The target is a type II toxin-antitoxin system mRNA interferase toxin of the RelE/StbE family, from bacteria.

Target sequence: MTRVDLSPIKKELYKLPSFIILKLYRWIDGVEKDGIEEMRKIPGFHDEPLKGKRSGTRSIRLNRSYRAIYSEHSENDLEIICIEEVNKHEY

Starting nanobody, numbered sequentially along its chain: EVQLVESGGGLVQAGGSLGLSCSASGLTSNFYSLGWYRQAPGKQREFVARIIVRDLIKYADTVKGRFTISRDNAKNTVYLQMNSLKPEDTAVYYCSSVNDNDNQYWGQGTLVTVSS

Modelled complex:
Amino acid sequence: MTRVDLSPIKKELYKLPSFIILKLYRWIDGVEKDGIEEMRKIPGFHDEPLKGKRSGTRSIRLNRSYRAIYSEHSENDLEIICIEEVNKHEY
Amino acid sequence: EVQLVESGGGLVQAGGSLGLSCSASGLTSNFYSLGWYRQAPGKQREFVARIIVRDLIKYADTVKGRFTISRDNAKNTVYLQMNSLKPEDTAVYYCSSVNDNDNQYWGQGTLVTVSS
């Protein structure tokens, strides 16, 4: 069973454009229904591992400007996908 | 073709209540937001309330506690219950939809007039 935990970004969700929130929830619904491995097969999300300070996390592209950063955890036979951040292009 | 049709506008006295509804058709995705904007004469269109997804709801500060947005997914309809109305709430109220690709759609608007 896979669950998505939005706790780290809950307060920041209201600051995001509505269409970005909708895109994130489309991905979340897919992860909870089909699992993270099936969702990684979708090319449009450009799911890739991060390096350096963020090693051990992965990113997906919500559009050209926005990315979500997530981590994977196991707790008592439950896979938890934790949404750590949603960022507009960091430069 | 996406169509948004507002209804329920009219004349109401200050302190009164009015319910608006907006029926959406032609939506091509299950991932869309429905909401309300308003425009008073000589002013810019301003945000009122929006249901984005599941139970994620936003209100403008000026309407919090007085207005309630709700949604019937089976009918693709959004409702705005407006209580404790003030003359400052007088405006044309527009239904709005945005999907997960940032495509925005607007209704024709419904006039709400709040008299003192």

None of these binders was made or tested; their structures and binding effects are all computed predictions.

The first design changed the binder's Ser29 to Ala in CDR1 and Val98 to Pro in CDR3, and was predicted to bind far worse than the starting baseline. Ser29 had grazed the target's Arg26, and Val98 its Ser18, Phe19 and Leu22. The variant could not be placed reliably. Such light contacts hardly explain that, though proline may have distorted the base of CDR3.

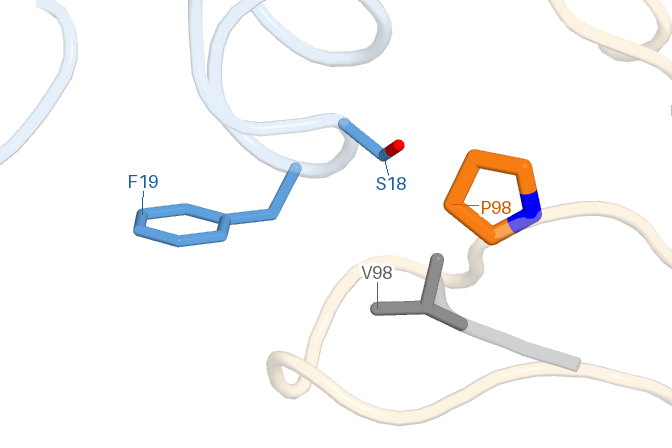
Val98 to Pro, with the old side chain in gray, the new one in orange, and target Ser18 and Phe19 in blue. In every panel, a dashed line is a polar contact in that particular model; a bond that most other predictions lack is treated as absent in the text.

With Ser29 to Asn and Asp100 to Trp, the nanobody was predicted to bind far worse. Asp100, in CDR3, had rested against target Leu22 and Lys23 and formed a salt bridge with target Arg26. Bulky, neutral tryptophan cannot pair charges that way, which may be partly why no dependable binding mode emerged.

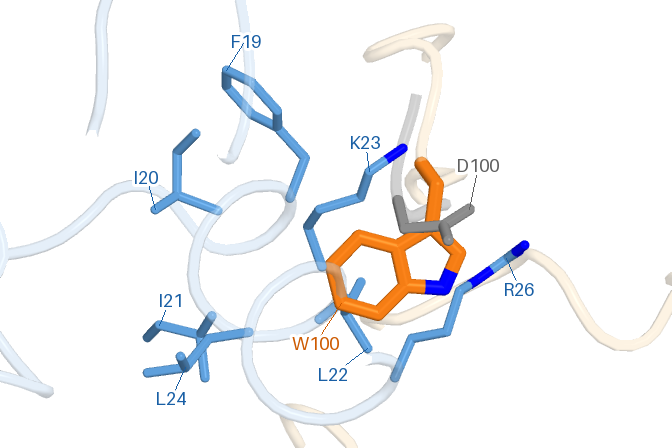
Asp100 to Trp, overlaid on the baseline pose, near target Leu22, Lys23 and Arg26.

Combining Phe31 to Tyr, Tyr32 to Asp and Asp100 to His gave a design predicted to bind much worse. In CDR1, Phe31 had lain against target Tyr25, Arg26 and Asp29, while Tyr32 skimmed target Leu22. Histidine also removed the negative charge facing Arg26. The new placement was uncertain, and no single substitution could be blamed.

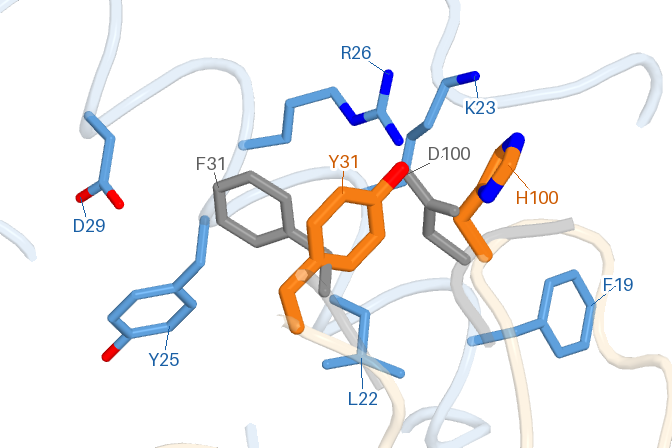
Phe31 to Tyr and Asp100 to His, overlaid on the baseline pose, near target Tyr25, Arg26 and Asp29.

A design with Ser33 to Val in CDR1 and Ile52 to Phe in CDR2 was predicted to bind worse. Phe52 met target Ser18, Ile21 and Leu22, as isoleucine had, and Val33 added a faint touch of Ser18 to that of Leu22. These similar contacts leave the decline unexplained, although the extra bulk may have fitted poorly.

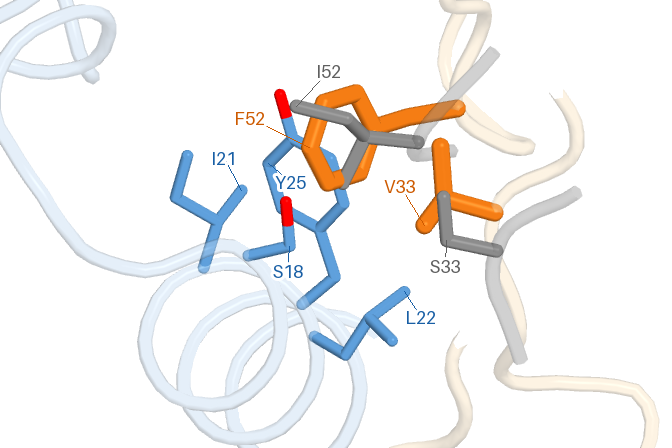
Ile52 to Phe and Ser33 to Val, beside target Ser18, Ile21 and Leu22.

Next came Leu56 to Asp in CDR2 and Asp102 to Tyr in CDR3, a design predicted to bind far worse. Leu56 had leaned on target Tyr14 and Ile21, and Asp102 on target Phe19. No trustworthy arrangement resulted, possibly because a carboxylate is costly to bury against the nonpolar surface that leucine had covered.

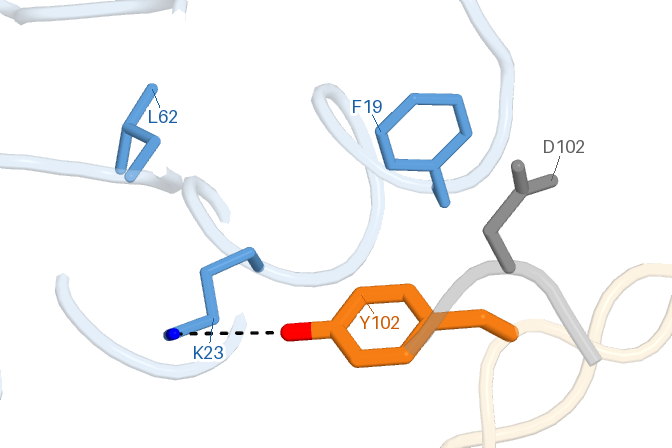
Asp102 to Tyr, with target Phe19, Lys23 and Leu62.

After Phe31 to Ile and Arg50 to Thr, the binder was predicted to bind much worse. It gave up the ring lying along target Tyr25, Arg26 and Asp29, and the long CDR2 side chain that just reached target Ser18. Either loss might account for its poorly defined position on the target.

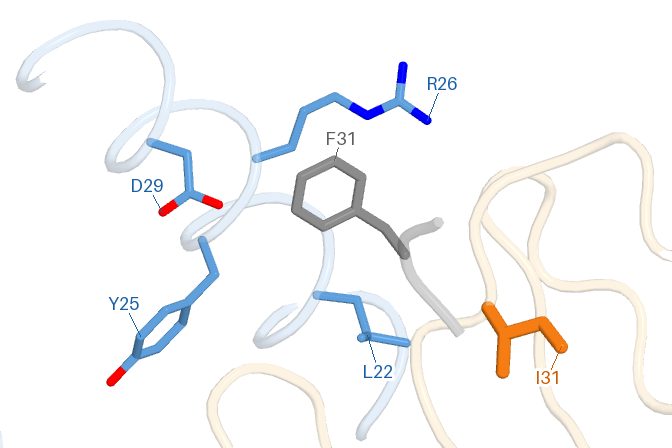
Phe31 to Ile, overlaid on the baseline pose, near target Tyr25, Arg26 and Asp29.

Ile52 to Leu, Asp100 to Glu and Asp102 to Leu together produced a design predicted to bind far worse. Ile52 had engaged target Ser18, Ile21 and Leu22, Asp100 had paired with target Arg26, and Asp102 had met target Phe19. No reliable complex replaced that arrangement. Even conservative substitutions alter shape and reach, but their effects could not be separated from the change at 102.

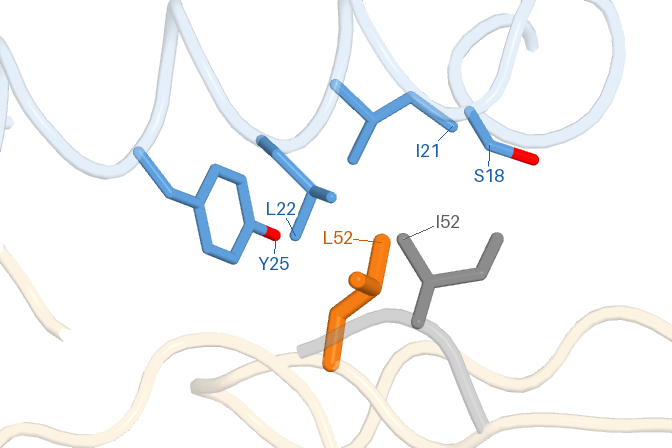
Ile52 to Leu, with target Ser18, Ile21, Leu22 and Tyr25.

The single substitution Ile57 to Lys, in CDR2, left predicted binding about the same. Both side chains only brushed target Tyr14, suggesting a peripheral position. The starting sequence remained the baseline.

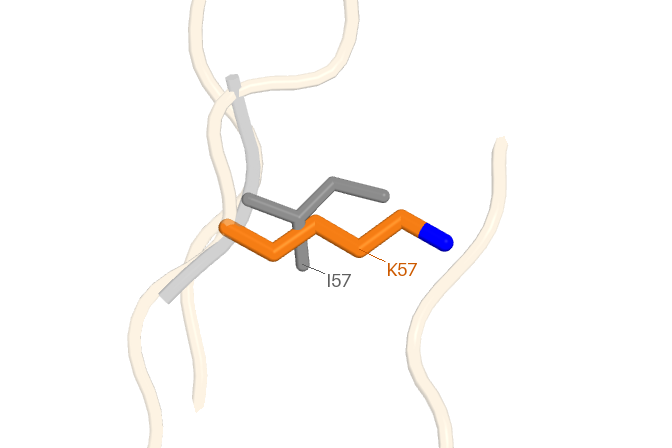
Ile57 to Lys, with no target residue close enough to draw.

Carrying Asn30 to Asp, Phe31 to Tyr and Ser33 to Ala, all in CDR1, the next design was predicted to bind better. Tyr31 kept the ring's contacts with target Tyr25, Arg26 and Asp29, reached Leu22, and hydrogen-bonded to Asp29, a natural partner for its hydroxyl. Ala33 lightly touched target Ser18 as well as Leu22, and position 30 had no lasting contact before or after. Elsewhere, binder Arg50 gained a hydrogen bond to target Ser18, and binder Val53 settled against target Leu22. Tyr31 was a plausible contributor but was not isolated. All three substitutions entered the baseline.

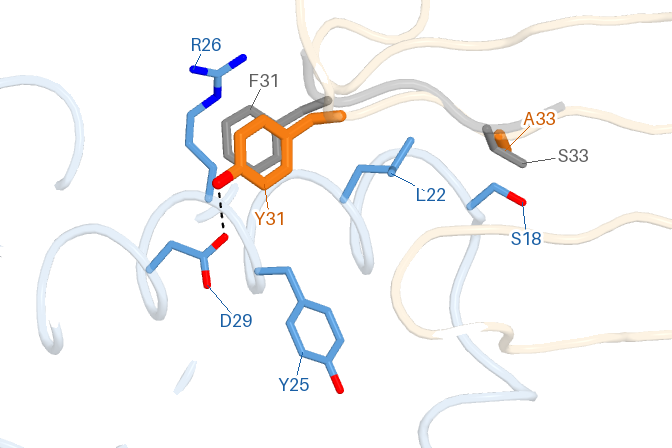
Phe31 to Tyr and Ser33 to Ala, with target Ser18, Leu22, Tyr25, Arg26 and Asp29.

Adding Ile52 to Met and Asn101 to Trp gave a binder predicted to bind better. In this baseline Ile52 had pressed only on target Ile21, whereas flexible methionine spanned Ser18, Ile21 and Leu22. Trp101, in CDR3, merely grazed target Lys23, as asparagine had. Binder Arg54 also gained a salt bridge with target Glu32. Both substitutions were carried forward.

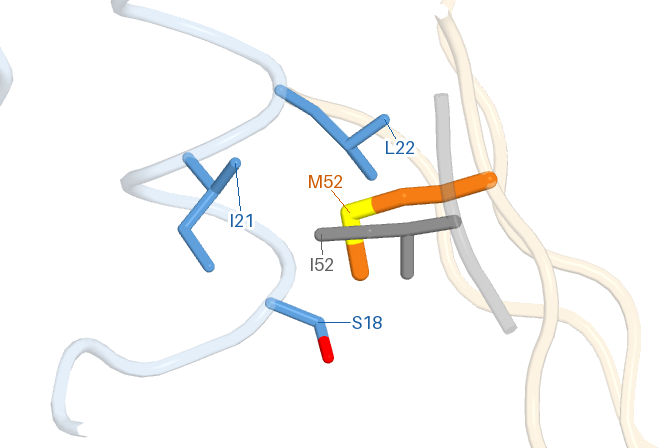
Ile52 to Met, beside target Ser18, Ile21 and Leu22.

With the reversal Met52 to Ile alone, the design was predicted to bind worse. The side chain's contact shrank to target Ile21, and binder Asp100 drew away from target Lys23. Because Trp101 stayed, this isolated a benefit of methionine, perhaps its better fit along the helix. Met52 remained in the baseline.

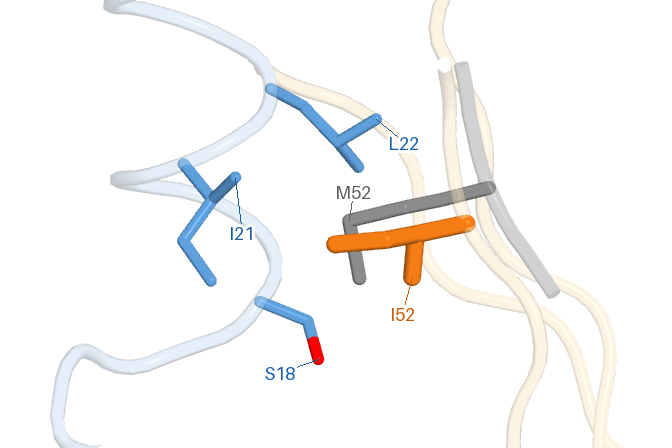
Met52 to Ile, beside target Ser18, Ile21 and Leu22.

Changing Tyr32 to Arg made a design predicted to bind worse. Each residue only skimmed target Leu22, so the contacts offer no explanation. The tyrosine may have helped support the shape of CDR1.

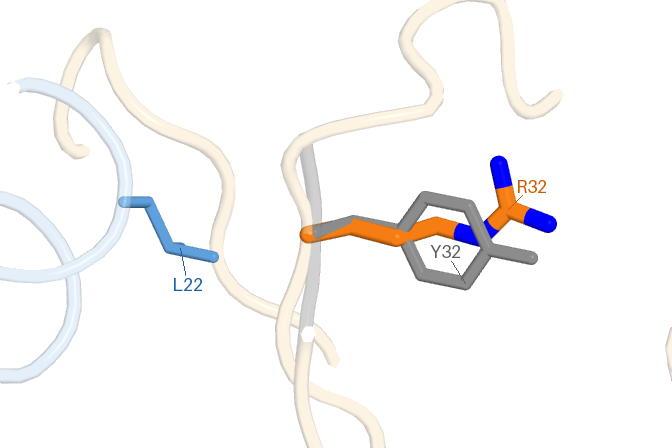
Tyr32 to Arg, near target Leu22.

A design with Ser29 to Phe, Asn99 to Asp and Asp100 to Leu was predicted to bind far worse. In the baseline, target Arg26 had shared a hydrogen bond with Ser29 and a salt bridge with Asp100, and both disappeared. Phe29 found no stable contact, Leu100 still lay against target Leu22 and Lys23, and position 99 stayed marginal beside target Phe19 and Leu22. Binder Tyr31 also slipped off target Tyr25. Nonpolar contact apparently could not replace the polar grip on Arg26.

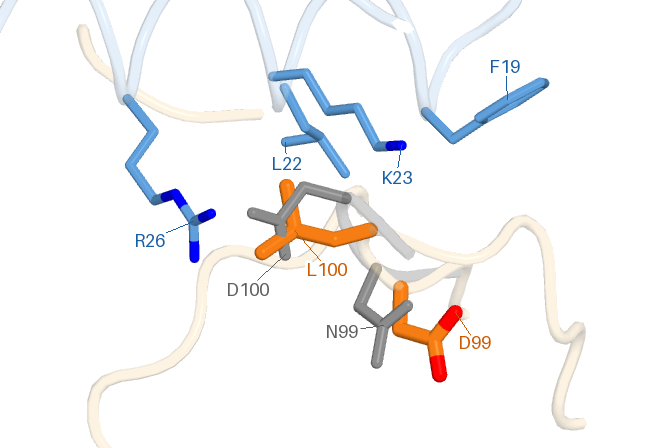
Asp100 to Leu and Asn99 to Asp, with target Phe19, Leu22, Lys23 and Arg26.

When Leu56 to Tyr was paired with Asp100 to Trp, the nanobody was predicted to bind much worse. Leu56 had been resting on target Tyr25 in this baseline, with Asp100 bridging to target Arg26. The larger rings and lost charge may have disrupted the fit, but the model was too uncertain to show how.

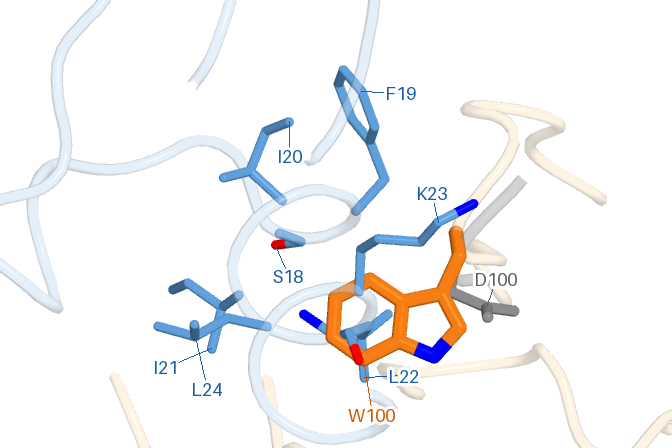
Asp100 to Trp, overlaid on the baseline pose, near target Phe19, Leu22 and Lys23.

On its own, Met52 to Thr yielded a design predicted to bind better. Threonine gave up methionine's contacts with target Ser18 and Ile21, kept Leu22, and hydrogen-bonded to target Tyr25. Its CDR2 neighbors adjusted: Arg50 gained a hydrogen bond to the backbone of target Tyr14, and Leu56 moved from target Tyr25 onto Leu13 and Ile21. Binder Val53 lost target Leu22, and binder Arg54 lost its bridge to target Glu32. The hydroxyl and the resettled loop seem to have outweighed those losses. Thr52 joined the baseline.

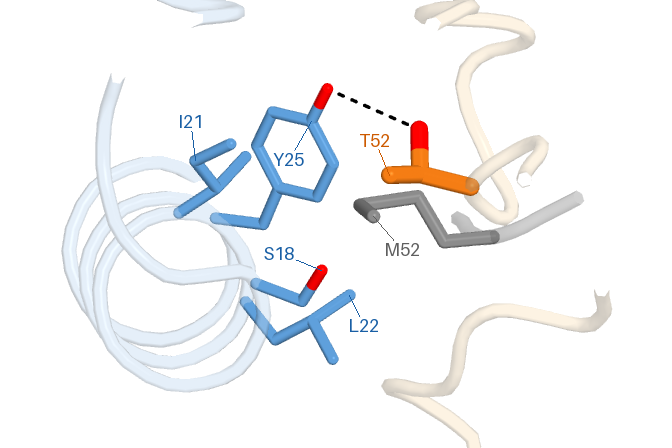
Met52 to Thr, with target Ser18, Ile21, Leu22 and Tyr25.

Following Arg54 to Met and Lys58 to Ala in CDR2, the binder was predicted to bind far worse. Arg54 had lain along target Tyr25 and now paired with target Asp29, while Lys58 had covered target Tyr14. Methionine lacks the charge and alanine the reach, which may explain why no convincing complex emerged.

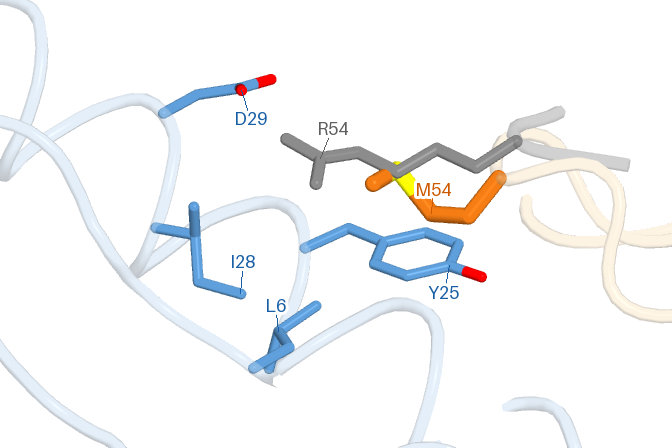
Arg54 to Met, overlaid on the baseline pose, near target Tyr25, Ile28 and Asp29.

The design combining Tyr31 to Gly, Arg50 to Lys and Arg54 to Ser was predicted to bind much worse. Tyr31 and Arg54 had both engaged target Tyr25 and Asp29, and Arg50 had held the backbone of target Tyr14. Its placement became unreliable, plausibly because glycine and serine left much of the helix uncovered.

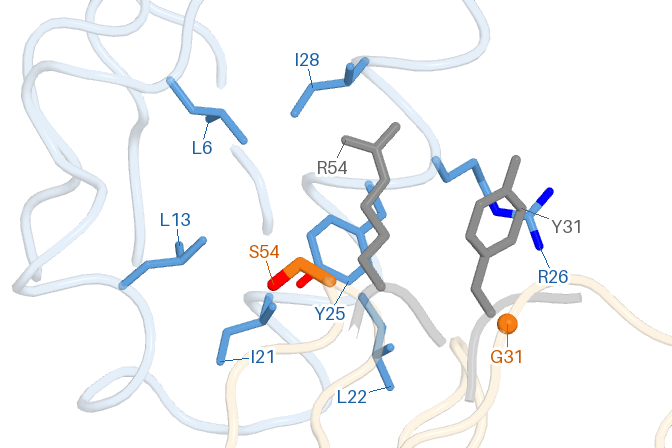
Tyr31 to Gly and Arg54 to Ser, overlaid on the baseline pose, near target Leu22, Tyr25 and Arg26.

With Arg54 to Ile and Asp100 to Met, the design was predicted to bind far worse. The original residues had formed salt bridges with target Asp29 and Arg26, respectively. Neither nonpolar replacement can do that, a likely reason the binder found no well-defined position.

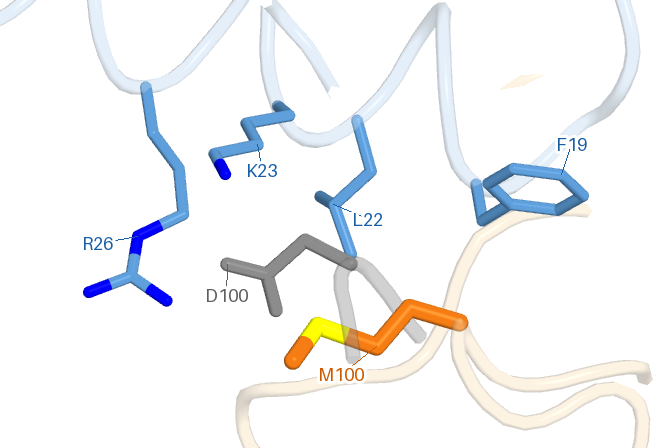
Asp100 to Met, with target Phe19, Leu22, Lys23 and Arg26.

Ile57 to Thr gave a design predicted to bind about as well as the baseline. Contact with target Tyr14 was slight before and after, and the substitution was not kept.

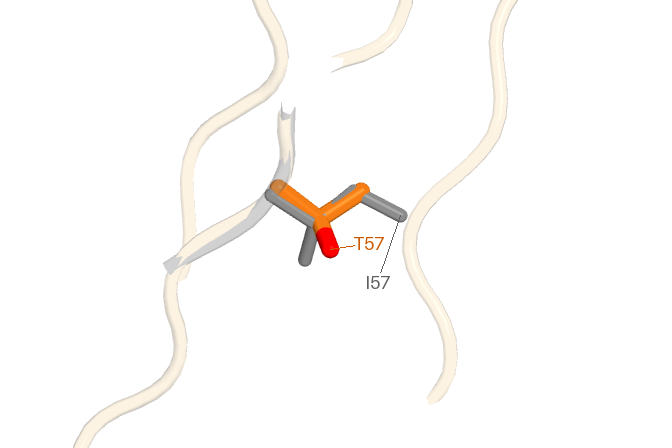
Ile57 to Thr, with no target residue close enough to draw.

The best design overall carried Asn30 to Asp, Phe31 to Tyr, Ser33 to Ala, Ile52 to Thr and Asn101 to Trp. It was predicted to bind far better than the starting nanobody, with a confidently modelled interface.

Final sequence: EVQLVESGGGLVQAGGSLGLSCSASGLTSDYYALGWYRQAPGKQREFVARITVRDLIKYADTVKGRFTISRDNAKNTVYLQMNSLKPEDTAVYYCSSVNDWDNQYWGQGTLVTVSS

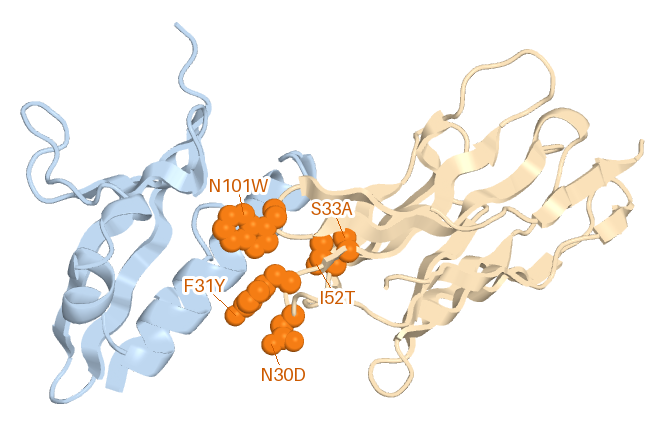
The final complex, with the target in pale blue, the binder in pale orange, and side chains that differ from the start as orange spheres.

The predictions favor a binder that covers the target's helical surface from Leu13 to Asp29 while satisfying its polar groups. On the binder, that means tyrosine at 31 and arginine at 54 against target Tyr25 and Asp29, and aspartate at 100 opposite target Arg26. Position 52 has the cleanest evidence: methionine was preferred to isoleucine, and the small, hydrogen-bonding threonine to methionine. Around these, binder Val53 and Leu56 supply nonpolar contact, Arg50 and Lys58 engage target Tyr14, and Asp102 meets target Phe19. Binder position 57 tolerated both replacements, while the separate value of Asp30, Ala33 and Trp101 remained unknown.

The predictions disfavor arginine at binder position 32. They also argue against replacing Asp100 or Arg54, removing the ring at 31, adding bulk at 33 and 52 together, or putting an acid or a large ring at 56, although those warnings come from designs with several substitutions at once.